# Refining a minibinder against a cytochrome c domain-containing protein

Target, a bacterial cytochrome c domain-containing protein: MIHTARLMTAAIAASTVLVTGCSVNSSVQTYTPGLAVQMKDMQYWTHKLALSIEAGNLELIDFYHHELEEAVEDLIDSVESYDGFPIAELTESMLEPALETLEDRLDEENLQGMRTAFAGVVQSCNSCHQVTEHGFIRIGDGFGNNPFNQIFTR

Starting minibinder, 64 residues: MSEVEKLKENFDKMLEKAAFSENPEKFAEIVRRAFQLMLQGMGLKVEVFIEIEDGKPRFKYEPL

Modelled complex:
């Protein structure tokens, strides 16, 4: 009890100041995750979500939908534009509503509806890639014998 | 409301924002192409274009 009340107050104040200073100096000026890293994270969650829907595992579908939704929100909040393309607006208007539709089917426990809604999620990814000069990157649904959720053929 | 009508509402809202962008014509064309691609992915064979309706830009689409 002696160490927690007094040491915590002094350590918290000093640690807060140091962490705040370091965080501002490091995260703002030196390193910011690129758009490619955020797309990699979103693709990973999208693939896990596909596999969970294919398995009919409602608990995993809910978990990976949430992870993907958070990654999408992070993208919207952090990438207003890229090469003059309105990334946040496109994502908010195309991908976020597709995820909301999937969530509605999940709340209904409608597995076939989830497969249909998930196709809309994939379509949103690819439509955005096409209009931002990245149409050569094609996300696949990841079902069946596709070991990646990407299409490498023309 | 149908999925197509909901999608159109979202895209019309995005189209309204084009006027406040750095390049309204480029922004509007990007959004128009995106809307057309989304509708085509839903199986609709349509052309998307912009018309002024009640003083506001709106997307319209017609069969090819």
């Amino acid at each position: 009890m002696i160490h927690t009340a007094r040491l915590m107050t002094a350590a918290i104040a000093a640690s807060t100041v140091l962490v705040t200073g370091c965080s501002v100096n490091s995260s703002v000026q030196t390193y910011t995750p690129g758009l490619a890293v955020q797309m990699k994270d979103m693709q990973y969650w999208t693939h896990k979500l596909a596999l969970s829907i294919e398995a009919g595992n409602l608990e995993l579908i809910d978990f990976y939908h949430h992870e993907l939704e958070e990654a999408v929100e992070d993208l919207i909040d952090s990438v207003e534009s890229y090469d003059g393309f309105p990334i946040a607006e496109l994502t908010e208007s195309m991908l976020e509503p597709a995820l909301e539709t999937l969530e509605d089917r999940l709340d209904e426990e409608n597995l076939q509806g989830m497969r249909t809604a998930f196709a809309g999620v994939v379509q949103s990814c690819n439509s955005c890639h096409q209009v931002t000069e990245h149409g050569f990157i094609r996300i696949g649904d990841g079902f069946g014998n596709n070991p990646f959720n990407q299409i490498f053929t023309r | 409301m149908s999925e197509v009508e909901k999608l159109k509402e979202n895209f019309d809202k995005m189209l309204e924002k084009a006027a406040f962008s750095e390049n309204p014509e480029k922004f509007a064309e990007i959004v128009r192409r995106a809307f057309q691609l989304m509708l085509q992915g839903m199986g609709l064979k349509v052309e998307v274009f912009i018309e002024i309706e009640d003083g506001k830009p709106r997307f319209k689409y017609e069969p090819l």

The binder lays two helices against the target. From helix 1, Phe11, Met14 and Lys17 meet a helical stretch bearing target Glu89, Leu90, Ser93 and Met94. On helix 2, Phe27 and Ile30 reach the target loop containing Phe85 and Pro86, while Arg33, Ala34, Leu37 and Met38 extend the interface across the helical residues from Gln123 to Val131. Every target residue discussed here is numbered above 80, so lower numbers always belong to the binder.

All structures and binding effects described here are computed, not measured. Each variant is built on, and compared with, the best design so far, called the working design.

## 1. I30L

Binder Ile30, in helix 2, rests against target Phe85, Pro86, Leu90 and Val131. If I30L is introduced, the predicted verdict for binding is essentially no change.

Leucine keeps only Phe85 and Leu90, and binder Met38 loses Gln123. The surviving hydrophobic contacts may be sufficient here. The working design keeps isoleucine.

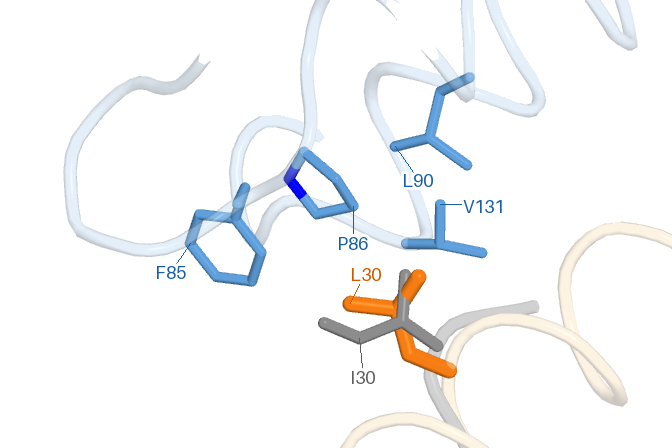
Close-up of I30L, with the old side chain in gray, the new one in orange, and target Phe85, Pro86, Leu90 and Val131 in blue. The close-ups each come from a single predicted structure, whose polar contacts are dashed; the text counts only contacts that most of the models share.

## 2. L37W

Further along helix 2, Leu37 lies against target Ser127 and Gln130, and its backbone hydrogen-bonds to Gln123. Grafting L37W onto the working design is predicted to loosen its grip.

The tryptophan cannot be placed reliably, so its contacts are unknown. Its double ring may be too bulky for this spot. Leu37 stays.

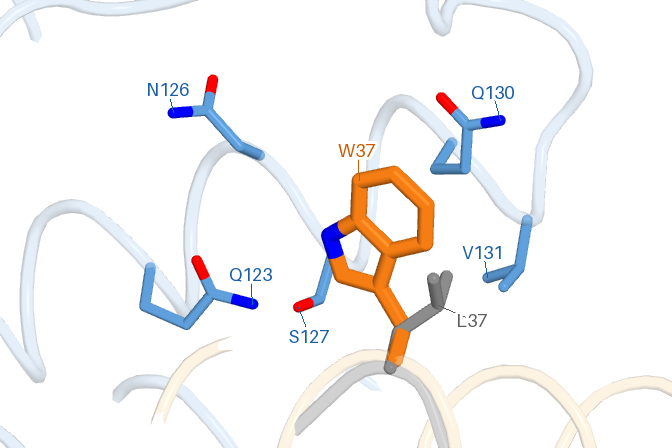
L37W beside target Gln123, Asn126, Ser127, Gln130 and Val131.

## 3. K6R/F11M

Both substitutions fall in helix 1, where Lys6 has no lasting target contact and Phe11 leans on target Met94. With K6R/F11M, computed binding comes out far stronger.

Met11 touches Ser93 as well as Met94, and Arg6 grazes Pro97, Glu100 and Thr101. Binder Asn10 gains a hydrogen bond to the Ser93 backbone, although Phe27 loses Glu89 and Ile30 loses Pro86. Flexible methionine may fit the helix surface better than a rigid ring, and arginine may suit the nearby acid, but their contributions cannot be separated. Both enter the working design.

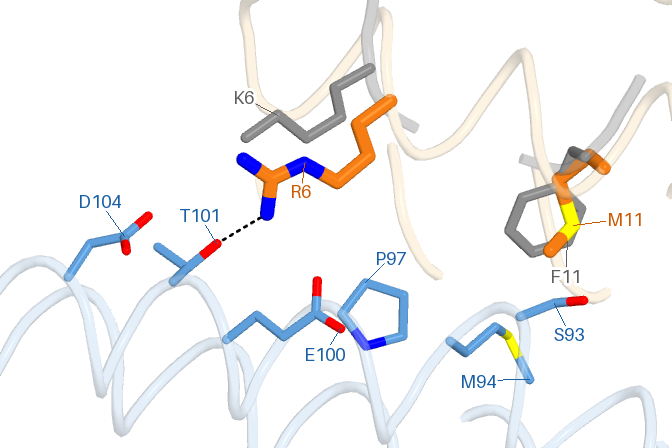
K6R/F11M with target Ser93, Met94, Pro97, Glu100, Thr101 and Asp104.

## 4. V31F

Val31, in helix 2, makes no consistent contact with the target. For V31F, predicted binding is higher.

The new ring reaches target Pro86, Glu89 and Leu90, probably covering surface that valine is too short to reach. This apparently outweighs three losses: the Asn10 hydrogen bond to Ser93, the Met14 contact with Leu90, and the salt bridge from Lys17 to Glu89. Phe31 is carried forward.

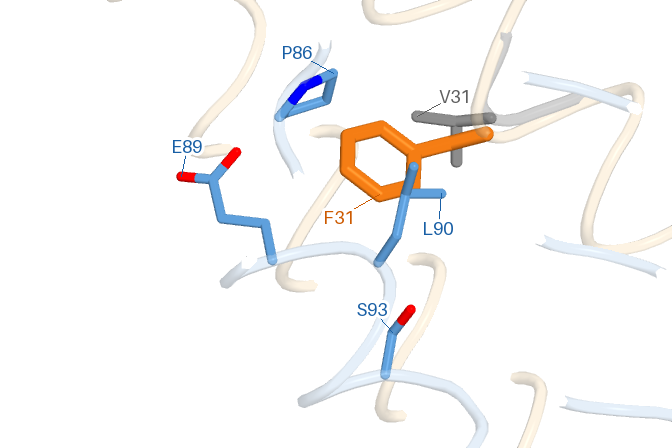
V31F with target Pro86, Glu89, Leu90 and Ser93.

## 5. M14L

Met14, in helix 1, now lies against target Glu89 and Ser93. If M14L is introduced, the prediction is impaired binding.

Leucine keeps both partners and Asn10 regains its hydrogen bond, but binder Met11 loses Ser93 and Met94. A branched side chain may alter how the helix seats, at a cost to the residue one turn away. Met14 is retained.

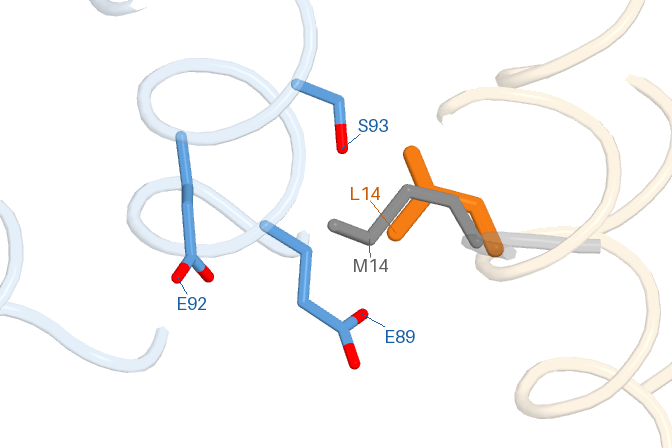
M14L opposite target Glu89, Glu92 and Ser93.

## 6. E22M/R33A

Glu22, in a binder loop, brushes target Gly84, while Arg33 in helix 2 rests on Val131. Adding E22M/R33A greatly loosens the modelled grip.

Met22 finds no regular partner, and Ala33 only just reaches Val131. Helix 1 contacts also change: Glu3, Arg6 and Leu7 settle against Thr101, Pro97 and Met94 respectively, while Met11 loses Met94. Removing arginine's long hydrocarbon stem could be costly, but either substitution may be responsible. Neither is kept.

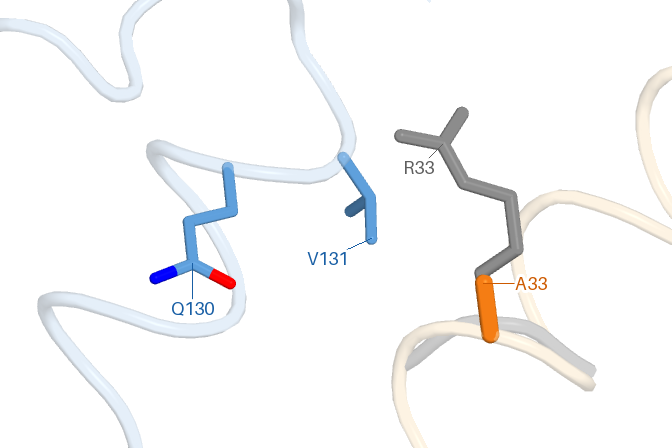
R33A near target Gln130 and Val131.

## 7. K17E

Lys17, in helix 1, makes only glancing contact with target Glu89 and Glu92. With K17E, predicted binding comes out weaker.

The new carboxylate sits close to that of Glu89. Repulsion between like charges is the likely cause, and a restored contact between binder Ile30 and Pro86 does not compensate. Lysine stays.

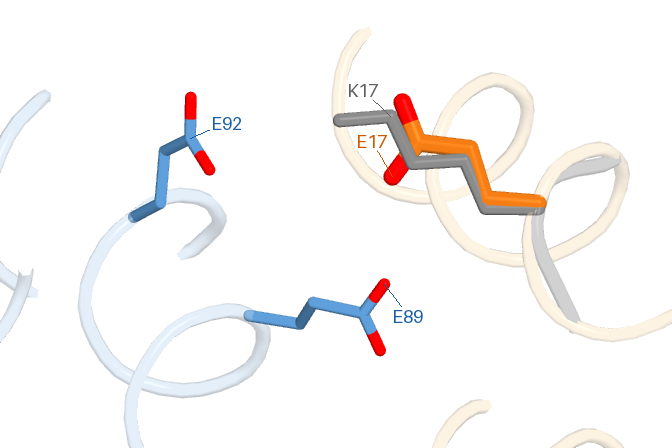
K17E facing target Glu89 and Glu92.

## 8. F27M/F31L

In helix 2, Phe27 touches target Pro86, and Phe31 covers Pro86, Glu89 and Leu90. For F27M/F31L, computed binding is much lower.

Met27 holds on to Pro86, but Leu31 merely skims Leu90. Elsewhere, Glu3 gains Thr101 and Ile30 gains Pro86, while Met11 loses Met94. The reduced coverage at position 31 is a plausible cause, consistent with variant 4, though F27M may contribute. Both phenylalanines remain.

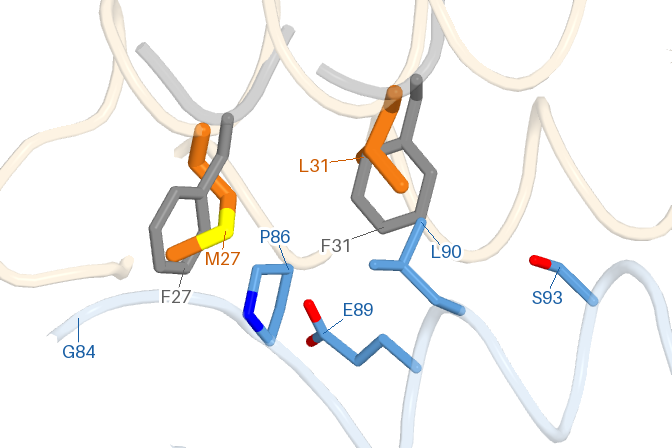
F27M/F31L with target Gly84, Pro86, Glu89, Leu90 and Ser93.

## 9. K17M

This substitution puts a neutral side chain in place of Lys17, at the fringe of target Glu89 and Glu92. If K17M is introduced, the computed verdict is a large impairment.

Met17 grazes Glu89, and Ile30 again picks up Pro86. Together with K17E, this suggests that positive charge is valuable here even without close contact. The contacts do not explain why methionine costs more than glutamate. Lys17 is kept.

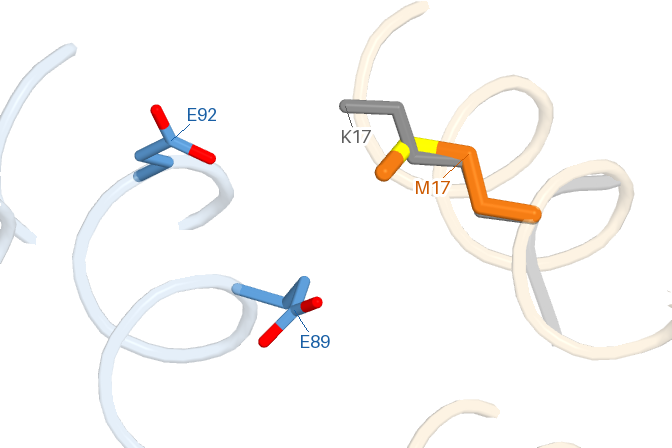
K17M beside target Glu89 and Glu92.

## 10. L7P

Leu7, within helix 1, lightly touches target Ser93. Grafting L7P onto the working design is predicted to loosen its grip severely.

Pro7 makes no sustained contact, and Met38, on the other binder helix, loses Gln123, Ser124 and Ser127. Proline lacks the amide hydrogen needed for helical hydrogen bonding, so it probably distorts helix 1 and disturbs the seating of helix 2. The variant is set aside.

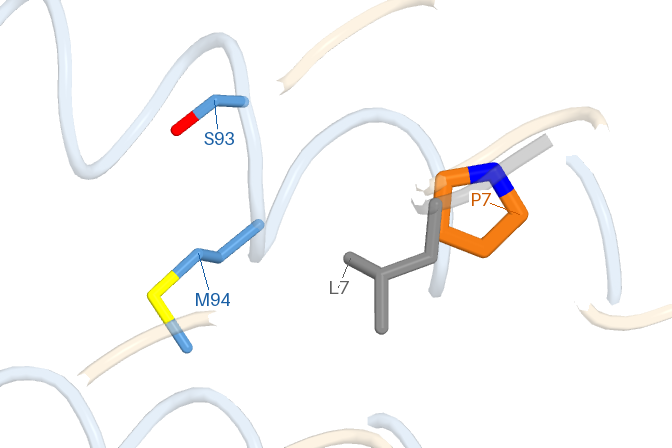
L7P near target Ser93 and Met94.

## 11. M11F/R33I

Met11 in helix 1 contacts target Ser93 and Met94, and Arg33 in helix 2 contacts Val131. With M11F/R33I, modelled binding comes out weaker.

Both new residues keep those partners, but binder Met14 loses Ser93. The restored ring may displace its neighbour, or isoleucine may be a poor substitute for arginine; this pairing cannot tell which. The working design is unchanged.

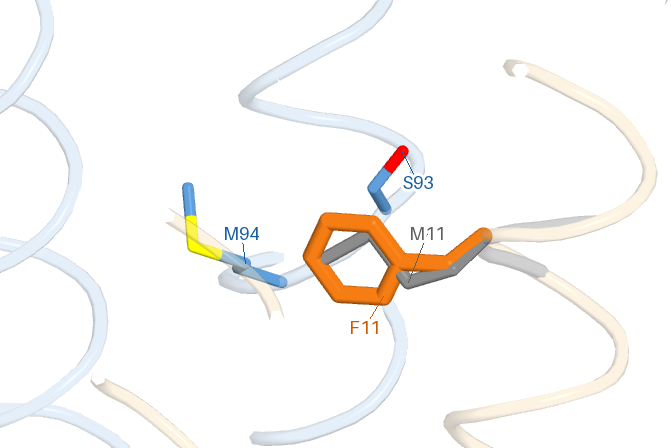
M11F with target Ser93 and Met94, the old binder superimposed on the new pose.

## 12. E3L

Glu3, near the start of helix 1, only brushes target Thr101. For E3L, predicted binding is higher.

Leu3 nestles against Pro97, Ala98 and Thr101, a largely nonpolar patch that should suit leucine better than a carboxylate. Binder Arg6 now lies against Pro97 and Glu100 and hydrogen-bonds to the Glu100 backbone, suggesting that leucine helps anchor this end of the helix. E3L joins the working design.

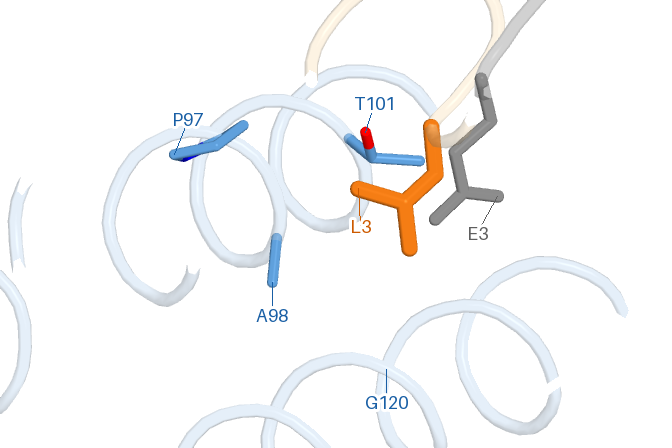
E3L with target Pro97, Ala98, Thr101 and Gly120.

## 13. G41K

Gly41, in helix 2, lies just within reach of target Gln123. If G41K is introduced, binding is expected to suffer greatly.

No dependable placement emerges for the lysine. There may be too little room for a long, charged side chain, but there are no contacts to confirm this. Glycine stays.

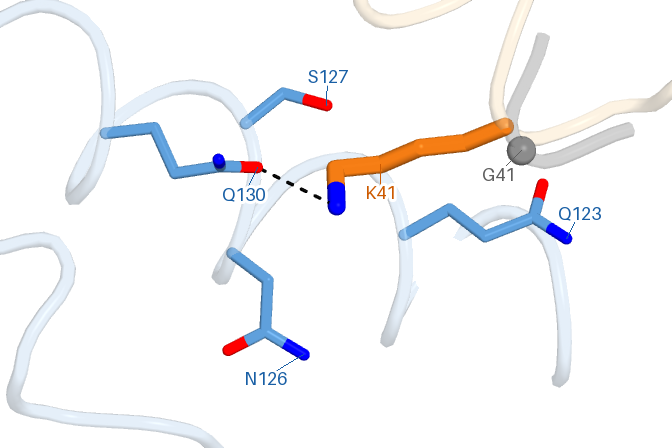
G41K near target Gln123, Asn126, Ser127 and Gln130.

## 14. L37M

Leu37 still contacts target Ser127 and Gln130 and bonds through its backbone to Gln123. Placing L37M in the working design leaves the predicted grip about the same.

Methionine preserves the hydrogen bond and the Gln130 contact, trading Ser127 for Val131. The position seems to accept a medium-sized hydrophobic residue more readily than tryptophan. Leucine is retained.

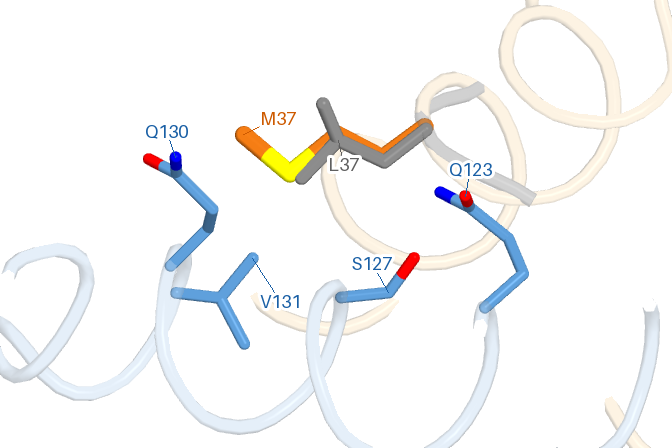
L37M with target Gln123, Ser127, Gln130 and Val131.

## 15. A34G/L37I

Ala34, in helix 2, sits against target Met94 and Val131, one turn from Leu37 and its partners Gln123, Ser127 and Gln130. With A34G/L37I, computed binding comes out about equal to that of the working design.

Gly34 only grazes Met94, Ser127 and Val131. Ile37 keeps Ser127 and Gln130 but lacks the hydrogen bond, and Ile30 loses Val131. New contacts from binder Leu7 and Asn10 to Pro97 may offset these losses. Neither substitution is adopted.

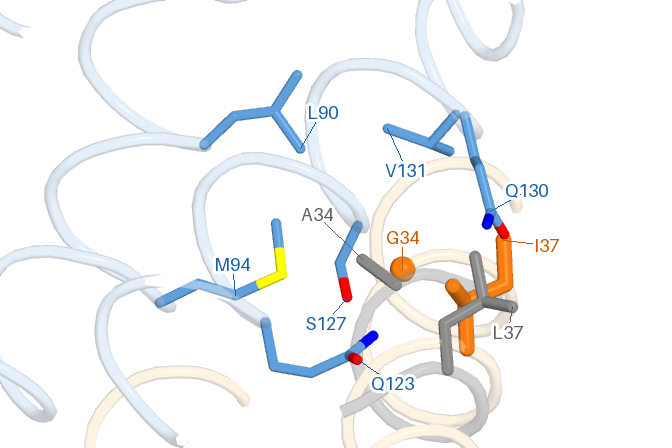
A34G/L37I with target Leu90, Met94, Gln123, Ser127, Gln130 and Val131.

## 16. A34S

This substitution adds a hydroxyl where Ala34 meets target Met94 and Val131. For A34S, predicted binding is steady.

Serine keeps only Met94. Binder Met14 shifts from Ser93 to Glu92, Arg6 loses its hydrogen bond to the Glu100 backbone, and Lys17 loses a salt bridge that it makes with Glu92 in the working design. Serine is presumably small enough to fit, though why these losses cost so little is unclear. Ala34 stays.

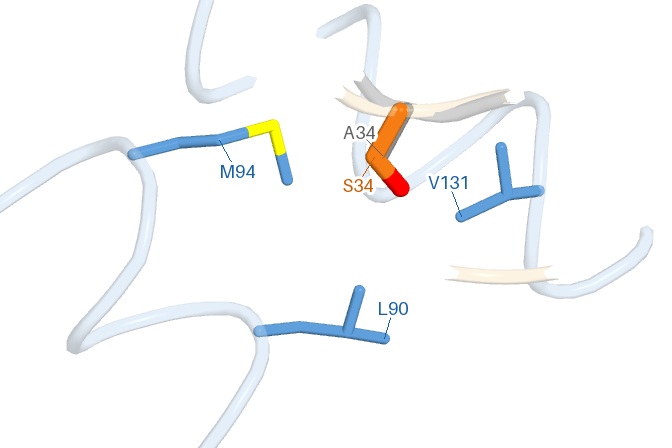
A34S beside target Leu90, Met94 and Val131.

## 17. G41A

Here Gly41, marginally in contact with target Gln123, acquires a methyl group. Grafting on G41A leaves the modelled grip essentially unchanged.

Ala41 rests against Gln123 and hydrogen-bonds to it through the binder backbone. Met14, Arg6 and Lys17 change as in variant 16, perhaps cancelling that gain. A methyl group appears to be tolerated where lysine is not. Glycine is kept.

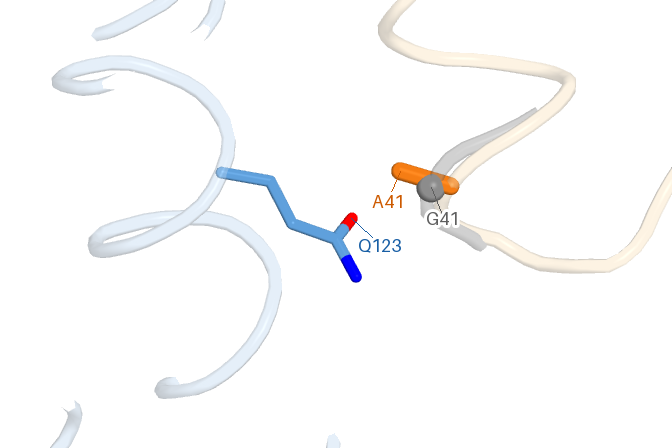
G41A next to target Gln123.

## 18. R6F

Arg6, in helix 1, lies against target Pro97 and Glu100, forms salt bridges with Glu100 and Asp104, and hydrogen-bonds to Thr101 and the Glu100 backbone. With R6F, predicted binding comes out far weaker.

Phenylalanine still touches Pro97 and Glu100 but supplies none of the polar interactions. This acidic patch appears to need charge and hydrogen-bond donors as well as surface coverage. Arg6 remains.

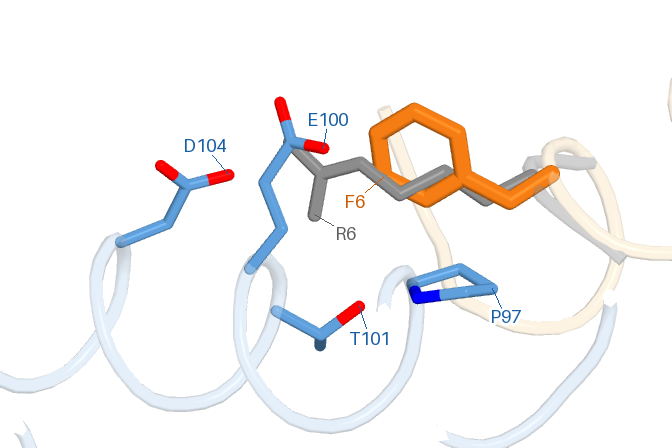
R6F with target Pro97, Glu100, Thr101 and Asp104.

## The resulting design

The best design is variant 12, which carries E3L/K6R/F11M/V31F. Its predicted binding is far stronger than that of the starting design, and its interface is modelled with confidence.

Final sequence: MSLVERLKENMDKMLEKAAFSENPEKFAEIFRRAFQLMLQGMGLKVEVFIEIEDGKPRFKYEPL

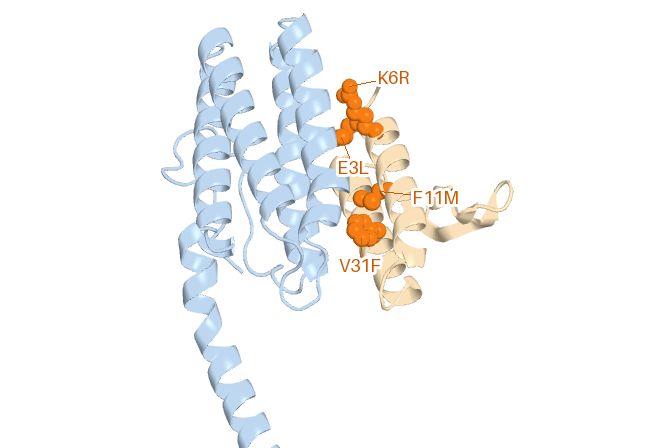
The whole final complex, with the target in pale blue, the binder in pale orange, and side chains that differ from the start as orange spheres.

## What this target wants from a binder

Along binder helix 1, the predictions favor hydrophobic contacts combined with positive charges facing the target's acids. Leu3 covers target Pro97, Ala98 and Thr101, while Leu7, Met11 and Met14 line the stretch from Glu89 to Met94. Methionine is preferred to leucine at position 14; its advantage at 11 is less certain, since that position changes only in paired substitutions. Arg6 engages target Glu100 and Asp104, and Lys17 pairs with Glu92.

Along helix 2, they favor an aromatic ring at position 31 over target Pro86, Glu89 and Leu90, flanked by Phe27 and an aliphatic residue at 30. Arg33 rests on Val131, and Met38, never varied, spans Met94, Gln123, Ser124 and Ser127. Small residues suit positions 34 and 41, and medium-sized hydrophobic ones suit 37.

The predictions disfavor removing the positive charge at 6 or 17, putting proline at 7, and placing tryptophan at 37 or lysine at 41. The paired substitutions that remove Arg33 or both Phe27 and Phe31 also fare worse, although those losses cannot be assigned to a single residue.